The binder covers a surface made mostly of loops, along with a short helical stretch, on a phosphoesterase from Lachnospiraceae. Polar and charged side chains lie there among a few aromatic rings. The binder is a helical miniprotein of 63 residues.

Target sequence: MKILVISDTHGRDRRMERVLKQELPVDQVIHCGDVEGRDGYLRRLVPGPCCIVGGNCDYDPKLPPSVAFNLAGHRFFVTHGHRQGVNFGMESLLRIARENQADIVCFGHTHRPVFEQQEGIWLCNPGSLTFPRQMGRAFTYLVLEVDQNGVRGEIREAE

Starting design: MKLREDFQIQIAQIEKFLKEKGAKEGLKRLKKAVKELEEEGDSPESDRRLDDTIFDLINEANR

Co-folded model of the target and the binder:
């Protein structure tokens, strides 16, 4: 199954549109927060399942702070990460992932891409399509390929 | 005006980090920034400004 993970678009649609055009169709789209009012537009562009959580810059109460779901034999936990202090370490994020029986956590907030495994849990941050904070300042997103046997991921750059 | 819960959580997190680092100038900058945000009020722009401030304070404290 192919999963597209994006985050921290901050109300800017151009690169989001471009990434969707390049990567669709996918089995799941995940937006890890700070969508700043463009969640309806994103859902219109995605013909299939689309998970969107609220970030610290989102004021819409209809955006859930986190979501948990099963896909391809894996348990996903999706949150923006600001409440878990992801700028300061992964300890709180790993704790809430274990509480939700998640082996894949998708988050944002830091604007820095991450794809690594700690304590049997995949930590997945696509970075930002709008305001990257890592060296090189590439606009990034994440593509996951999952099946019952494993998880593969690739941080990709958007133009 | 009282900042909403997500601001308060993030402010507590960076305050704790700066105290553990002994970053006295960072704590003074944080206090000033919080006061300015309280005067400005809750908005996406003030949220982004807090995020940038936290990012800068972490980098300065880690140098």
């Amino acid at each position: 199954m192919k999963i597209l993970v994006i985050s921290d678009t901050h109300g800017r649609d151009r690169r989001m549109e471009r990434v969707l055009k390049q990567e669709l169709p996918v089995d799941q789209v995940i937006h890890c927060g700070d969508v700043e009012g463009r969640d309806g537009y994103l859902r219109r562009l995605v013909p299939g399942p689309c998970c969107i959580v609220g970030g610290n810059c989102d004021y819409d109460p209809k955006l859930p702070p986190s979501v948990a779901f099963n896909l391809a034999g894996h348990r996903f936990f999706v949150t923006h990460g600001h409440r878990q202090g992801v700028n300061f370490g992964m300890e709180s994020l790993l704790r809430i992932a274990r509480e939700n029986q998640a082996d894949i956590v998708c988050f944002g907030h830091t604007h820095r891409p991450v794809f690594e495994q700690q304590e049997g849990i995949w930590l997945c941050n696509p970075g930002s399509l709008t305001f990257p904070r890592q060296m090189g300042r590439a606009f990034t997103y994440l593509v996951l390929e999952v099946d019952q046997n494993g998880v593969r991921g690739e941080i990709r750059e958007a133009e | 005006m009282k900042l909403r819960e997500d601001f308060q959580i993030q402010i507590a997190q960076i305050e704790k980090f700066l105290k553990e680092k002994g970053a006295k100038e960072g704590l003074k900058r944080l206090k000033k920034a919080v006061k300015e945000l309280e005067e400005e009020g809750d908005s996406p722009e003030s949220d982004r400004r807090l995020d940038d401030t936290i990012f800068d304070l972490i980098n300065e404290a880690n140098r």

Every structure and every change in binding described here is computed, not measured. Each design edits the running best, initially the starting design, and is compared with it.

## Design 1

Problem: Binder Lys16 has no steady target contact, while in the third helix Asp51 hydrogen-bonds to target Asn56 and Phe55 lies against target Arg112 and Arg133. What do Lys16→Ser, Asp51→Asn and Phe55→Tyr do together?

Solution: The predicted effect is negative. Tyr55 gains a hydrogen bond to the target's Arg133 backbone, but Asn51 loses the one to Asn56, and Ser16 makes no lasting contact. This design alone cannot assign the blame.

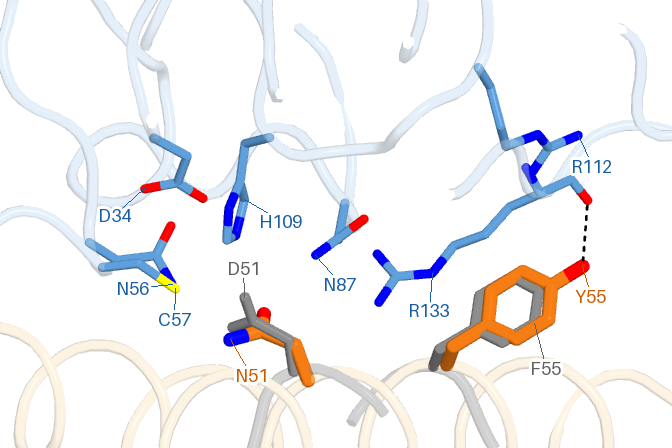
Asp51→Asn and Phe55→Tyr are shown near target Asn56, Arg112 and Arg133, with old side chains gray, new ones orange and target residues blue. In every panel, a dashed line is a polar contact in that particular model; the text goes by what most predictions agree on, which may be fewer bonds.

## Design 2

Problem: Binder Asp51 bonds to target Asn56 but sits near another negative charge, target Asp34. How does Asp51→Asn fare alone?

Solution: It is predicted to diminish binding. Asn51 only grazes the target, and binder Gln10 loses its hydrogen bond to target His109. Binder Asp47 shifts from target Tyr59 to Asn56. The disturbed hydrogen bonds probably outweigh any relief from repulsion.

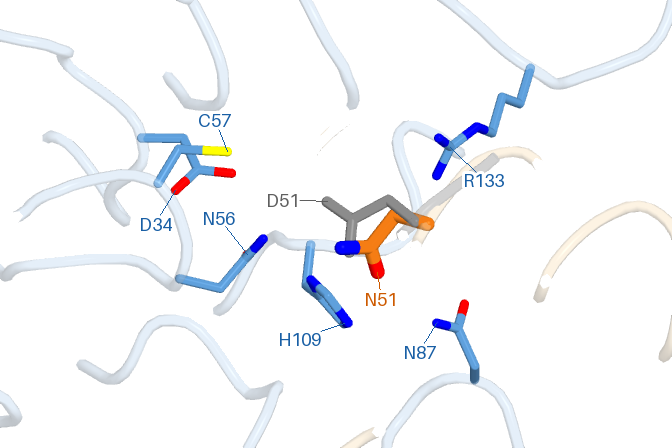
Asp51→Asn is shown with target Asp34, Asn56 and His109.

## Design 3

Problem: Binder Arg48, in the third helix, rests on target His10 and forms a salt bridge with target Glu36. What follows from Arg48→Ser?

Solution: Predicted affinity is lower. Ser48 merely brushes target Cys57, and likely lacks the reach and charge to replace either contact.

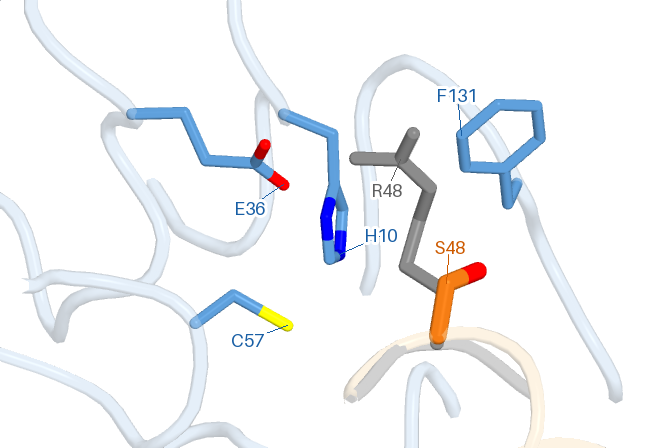
Arg48→Ser is shown with target His10, Glu36 and Cys57.

## Design 4

Problem: Binder Ile9, in the first helix, leans on target Arg83, Asp51 bonds to target Asn56, and Phe55 meets target Arg112 and Arg133. What about Ile9→Tyr, Asp51→Arg and Phe55→Glu?

Solution: The combination is predicted to be severely damaging. The binder cannot be placed reliably, so its new contacts are unknown and no edit can be singled out.

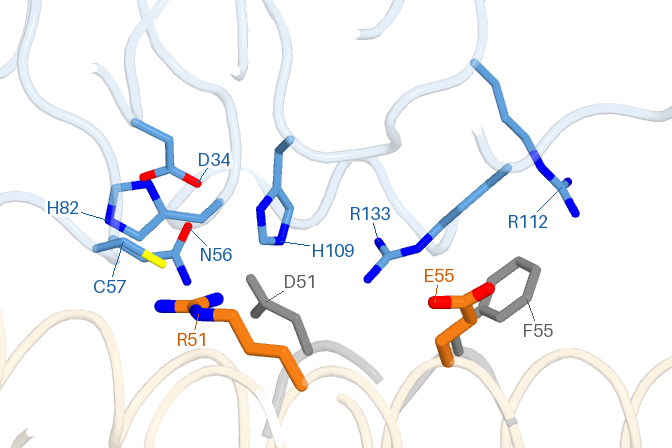
Asp51→Arg and Phe55→Glu are overlaid on the earlier design's pose, near target Asp34, Asn56, Arg112 and Arg133.

## Design 5

Problem: Asp51→Glu lengthens the binder side chain that bonds to target Asn56 beside Asp34. Does one extra carbon matter?

Solution: Predicted affinity is far lower. Glu51 keeps both the hydrogen bond and the nearby like charge, while binder Arg48 leaves target His10. The site may be too tight for glutamate, though the contacts hardly explain so large a drop.

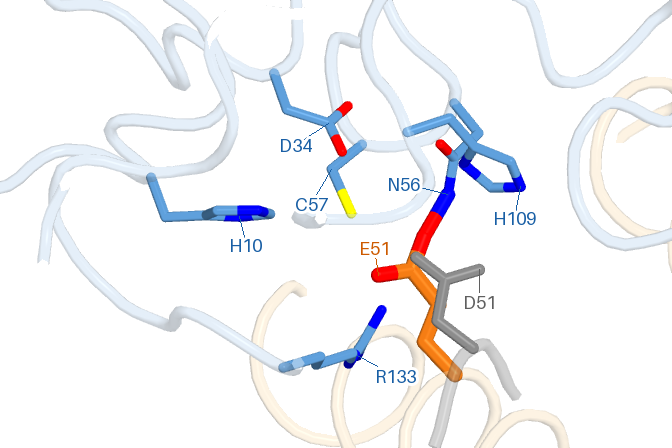
Asp51→Glu is shown with target His10, Asp34 and Asn56.

## Design 6

Problem: In the binder's first helix, Glu5 has no steady contact, Asp6 bonds to target His82 and Arg83, and Gln10 touches target Asn56 and bonds to His109. What do Glu5→Phe, Asp6→Ser and Gln10→Trp bring?

Solution: They are predicted to diminish binding sharply, and no trustworthy pose emerges. Tryptophan may crowd the polar site that glutamine occupies, but that edit is not isolated.

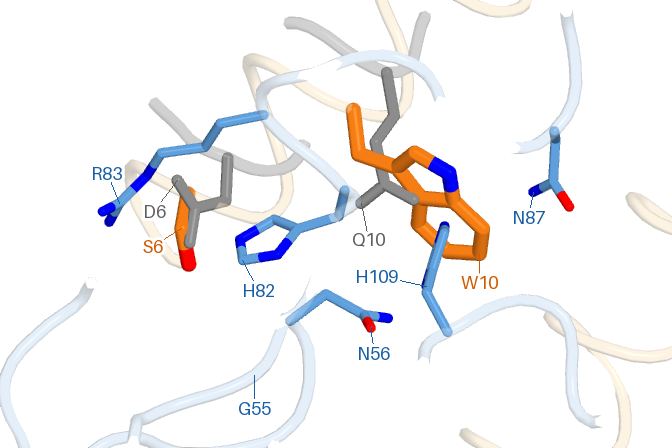
Gln10→Trp and Asp6→Ser are shown with target Asn56, His82, Arg83 and His109.

## Design 7

Problem: Binder Asp6 hydrogen-bonds to target His82 and forms a salt bridge with target Arg83. What does Asp6→Ser do alone?

Solution: It is predicted to be tolerated, with essentially no change, and is not carried forward. Ser6 makes only faint contact, but binder Glu5 takes over the salt bridge to Arg83, which may compensate.

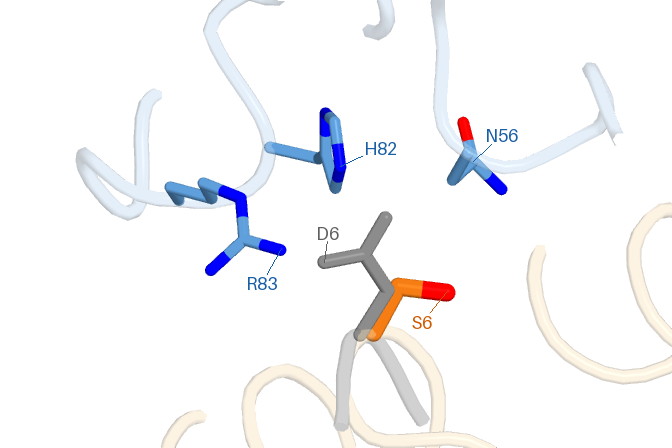
Asp6→Ser is shown with target Asn56, His82 and Arg83.

## Design 8

Problem: In the binder's loops, Lys2 has no steady contact and Asp42 lies against target Tyr59; helical Phe55 meets target Arg112 and Arg133. How do Lys2→Pro, Asp42→Pro and Phe55→Tyr fare?

Solution: They are predicted to boost binding, and all three enter the running best. Tyr55 lies along target Arg133 and hydrogen-bonds to its backbone, Pro42 skims Tyr59, and Pro2 makes no lasting contact. The added bond or stiffer loops could help, but their shares cannot be separated.

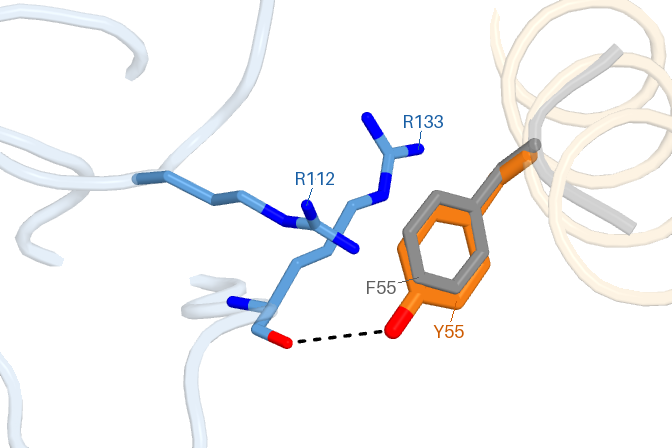
Phe55→Tyr is shown with target Arg112 and Arg133.

## Design 9

Problem: Binder Ile9 rests on target Arg83, Gln13 bonds to the target's His82 backbone and touches Phe88, and Arg48 engages target His10 and Glu36. What results from Ile9→Leu, Gln13→Met and Arg48→Tyr?

Solution: The predicted effect is strongly negative. Leu9 stays on target Arg83, Met13 meets Gly85 and Phe88, and Tyr48 moves to Phe131. This packing probably cannot replace the lost hydrogen bond and salt bridge.

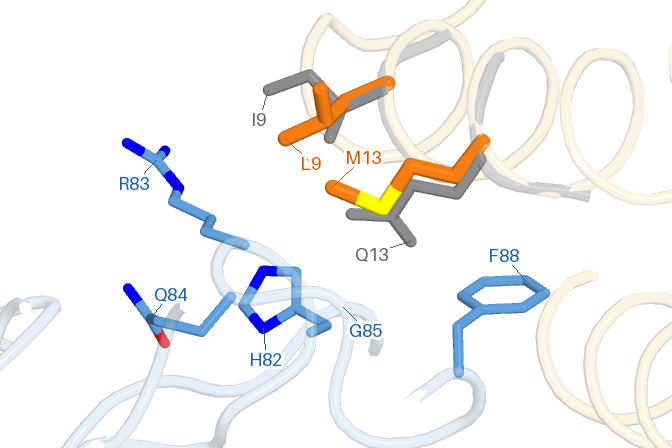
Gln13→Met and Ile9→Leu are shown with target His82, Arg83, Gly85 and Phe88.

## Design 10

Problem: Binder Pro42 only skims target Tyr59 from its loop. What does Pro42→Trp change?

Solution: The edit is predicted to be damaging. Despite its size, Trp42 also just grazes Tyr59, and binder Gln10 loses its bond to target His109. The loop may give up rigidity without gaining packing.

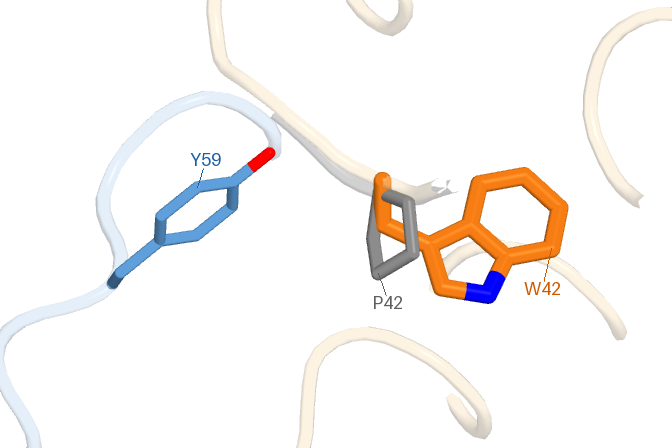
Pro42→Trp is shown with target Tyr59.

## Design 11

Problem: Binder Asp51 still bonds to target Asn56 near Asp34. How does Asp51→Asn behave with the two prolines and Tyr55 present?

Solution: Predicted affinity is again lower. Asn51 loses the hydrogen bond, this time with no contacts lost elsewhere, suggesting that the bond itself matters.

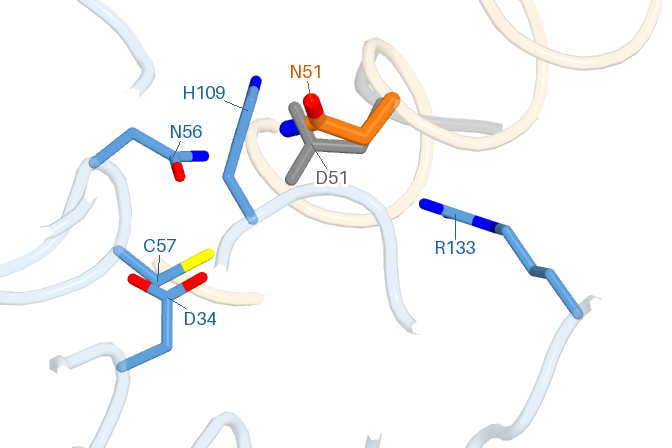
Asp51→Asn is shown with target Asp34, Asn56, His109 and Arg133.

## Design 12

Problem: Binder Asp47, in the third helix, touches target Cys57 and hydrogen-bonds to target Tyr59. What does Asp47→Asn do?

Solution: It is predicted to diminish binding. Asn47 loses the bond and only brushes target Asn56 and Cys57. A carboxylate is probably a better acceptor here than a neutral amide.

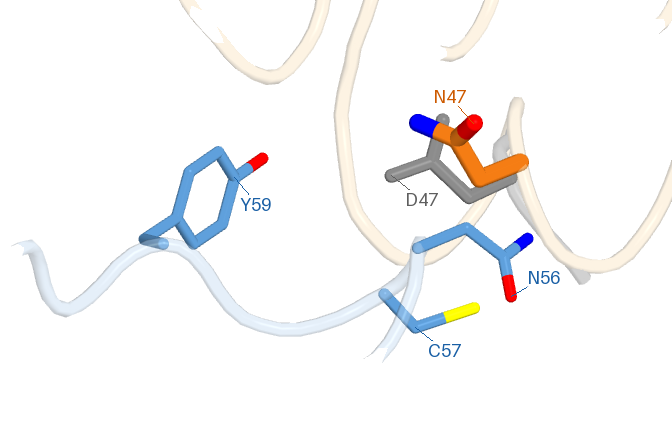
Asp47→Asn is shown with target Asn56, Cys57 and Tyr59.

## Design 13

Problem: Binder Leu3, in the opening loop, touches target Tyr59, Asp52 forms a salt bridge with target Arg133, and Tyr55 bonds to that arginine's backbone. What about Leu3→Met, Asp52→Pro and Tyr55→Phe?

Solution: The predicted effect is negative. Met3 leaves Tyr59, and both bonds to Arg133 disappear, although Phe55 lies against target Arg112 and Arg133. Any of these losses could contribute, as could proline straining the helix.

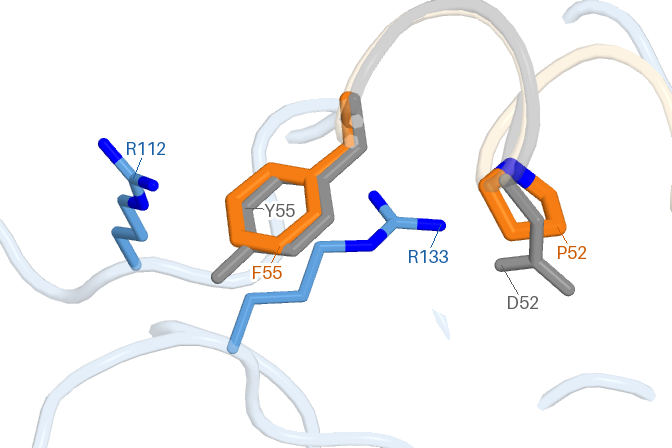
Tyr55→Phe and Asp52→Pro are shown with target Arg112 and Arg133.

## Design 14

Problem: Binder Glu5, early in the first helix, makes only glancing contact with target Arg83. What follows from Glu5→Tyr?

Solution: Predicted affinity is about the same, and the running best stands. Tyr5 settles against Arg83, but this contact at the edge of the interface seems to add little.

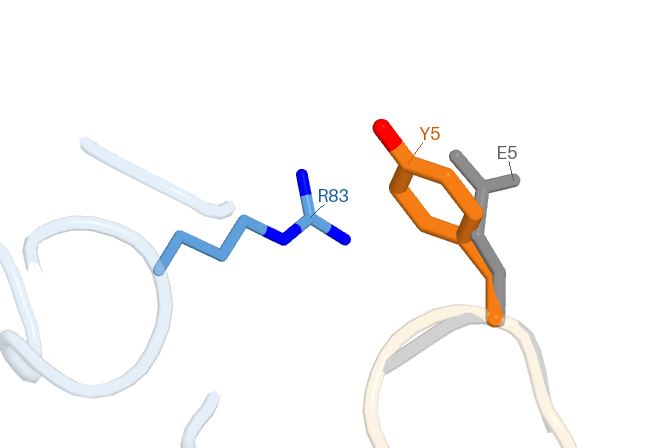
Glu5→Tyr is shown with target Arg83.

## Design 15

Problem: Binder Gln13, in the first helix, bonds to the target's His82 backbone and touches Phe88. How does Gln13→Glu fare?

Solution: It is predicted to be highly damaging. Glu13 keeps the Phe88 contact but loses the bond, and binder Gln10 leaves target Asn56. Glutamine likely donates to a backbone carbonyl, which neither charged glutamate nor the earlier methionine can do.

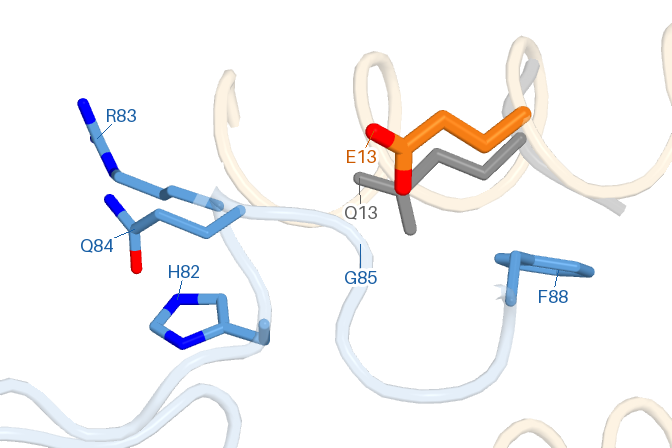
Gln13→Glu is shown with target His82, Arg83 and Phe88.

## Design 16

Problem: Binder Ser43, in the loop before the third helix, hydrogen-bonds through its backbone to target Tyr59. What does Ser43→Tyr bring?

Solution: Predicted affinity is lower. Tyr43 keeps the backbone bond and adds nothing, so the contacts leave the drop unexplained. Serine may be better at capping the helix.

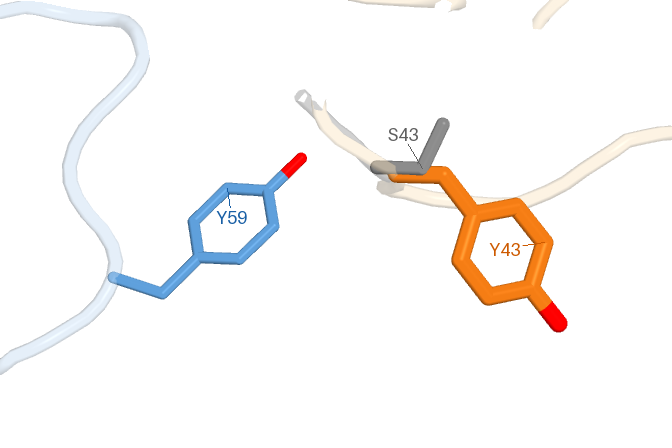
Ser43→Tyr is shown with target Tyr59.

## Design 17

Problem: Binder Phe7, in the first helix, has no steady contact with the target. What does Phe7→Ala do?

Solution: The edit is predicted to be advantageous and joins the running best. Ala7 makes no lasting contact either, but binder Gln10 now also rests on target His82. Removing the ring may let the helix settle more closely.

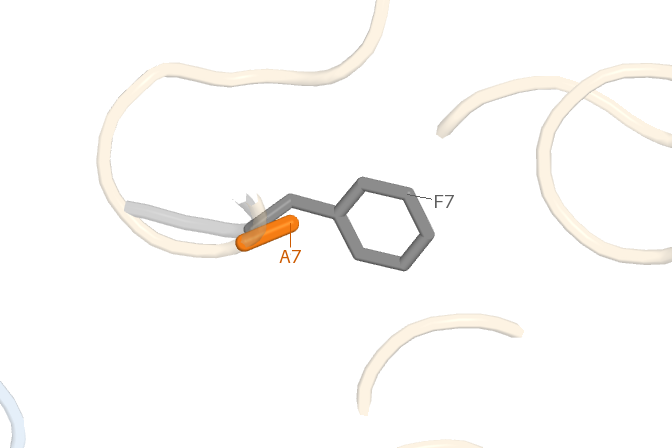
Phe7→Ala is shown, with no target residue close enough to draw.

## What this target wants

The best design overall is design 17, which carries Lys2→Pro, Phe7→Ala, Asp42→Pro and Phe55→Tyr. Its modelled interface is confident, and its predicted binding is far better than the starting design's.

Final design: MPLREDAQIQIAQIEKFLKEKGAKEGLKRLKKAVKELEEEGPSPESDRRLDDTIYDLINEANR

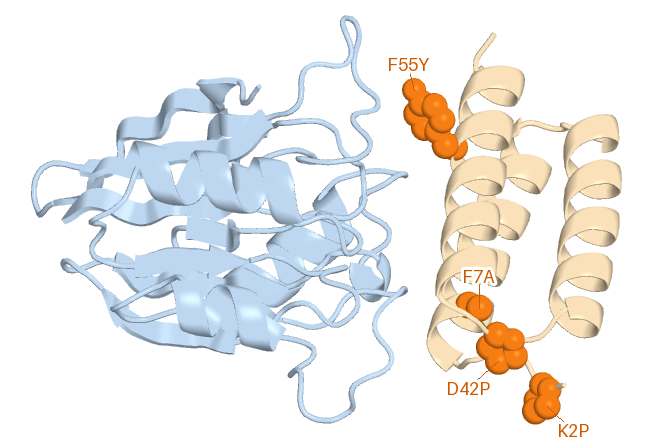
The final complex is shown with the target pale blue, the binder pale orange and the side chains that differ from the start as orange spheres.

The predictions favor precisely fitted polar side chains: binder Gln13 for the target's His82 and Arg83 backbone, Asp47 for target Tyr59, Arg48 for target His10 and Glu36, and Asp51 for target Asn56, despite nearby Asp34. Binder Gln10 bonds to target His109, and Asp52 and Tyr55 hold target Arg133, though these three are edited only in combinations.

Around them, binder Ile14, Phe17 and Ile58 supply hydrophobic cover for target Phe88, while Arg4, Pro42 and Pro44 surround target Tyr59. Binder positions 5 and 6 appear forgiving, and position 7 favors alanine over phenylalanine.

The predictions argue against bulky rings at binder positions 42 and 43, and against trading a hydrogen bond or salt bridge in the heart of the interface for packing. Even near-identical replacements at positions 13, 47 and 51 lower predicted affinity, so donor, charge and length all appear to matter.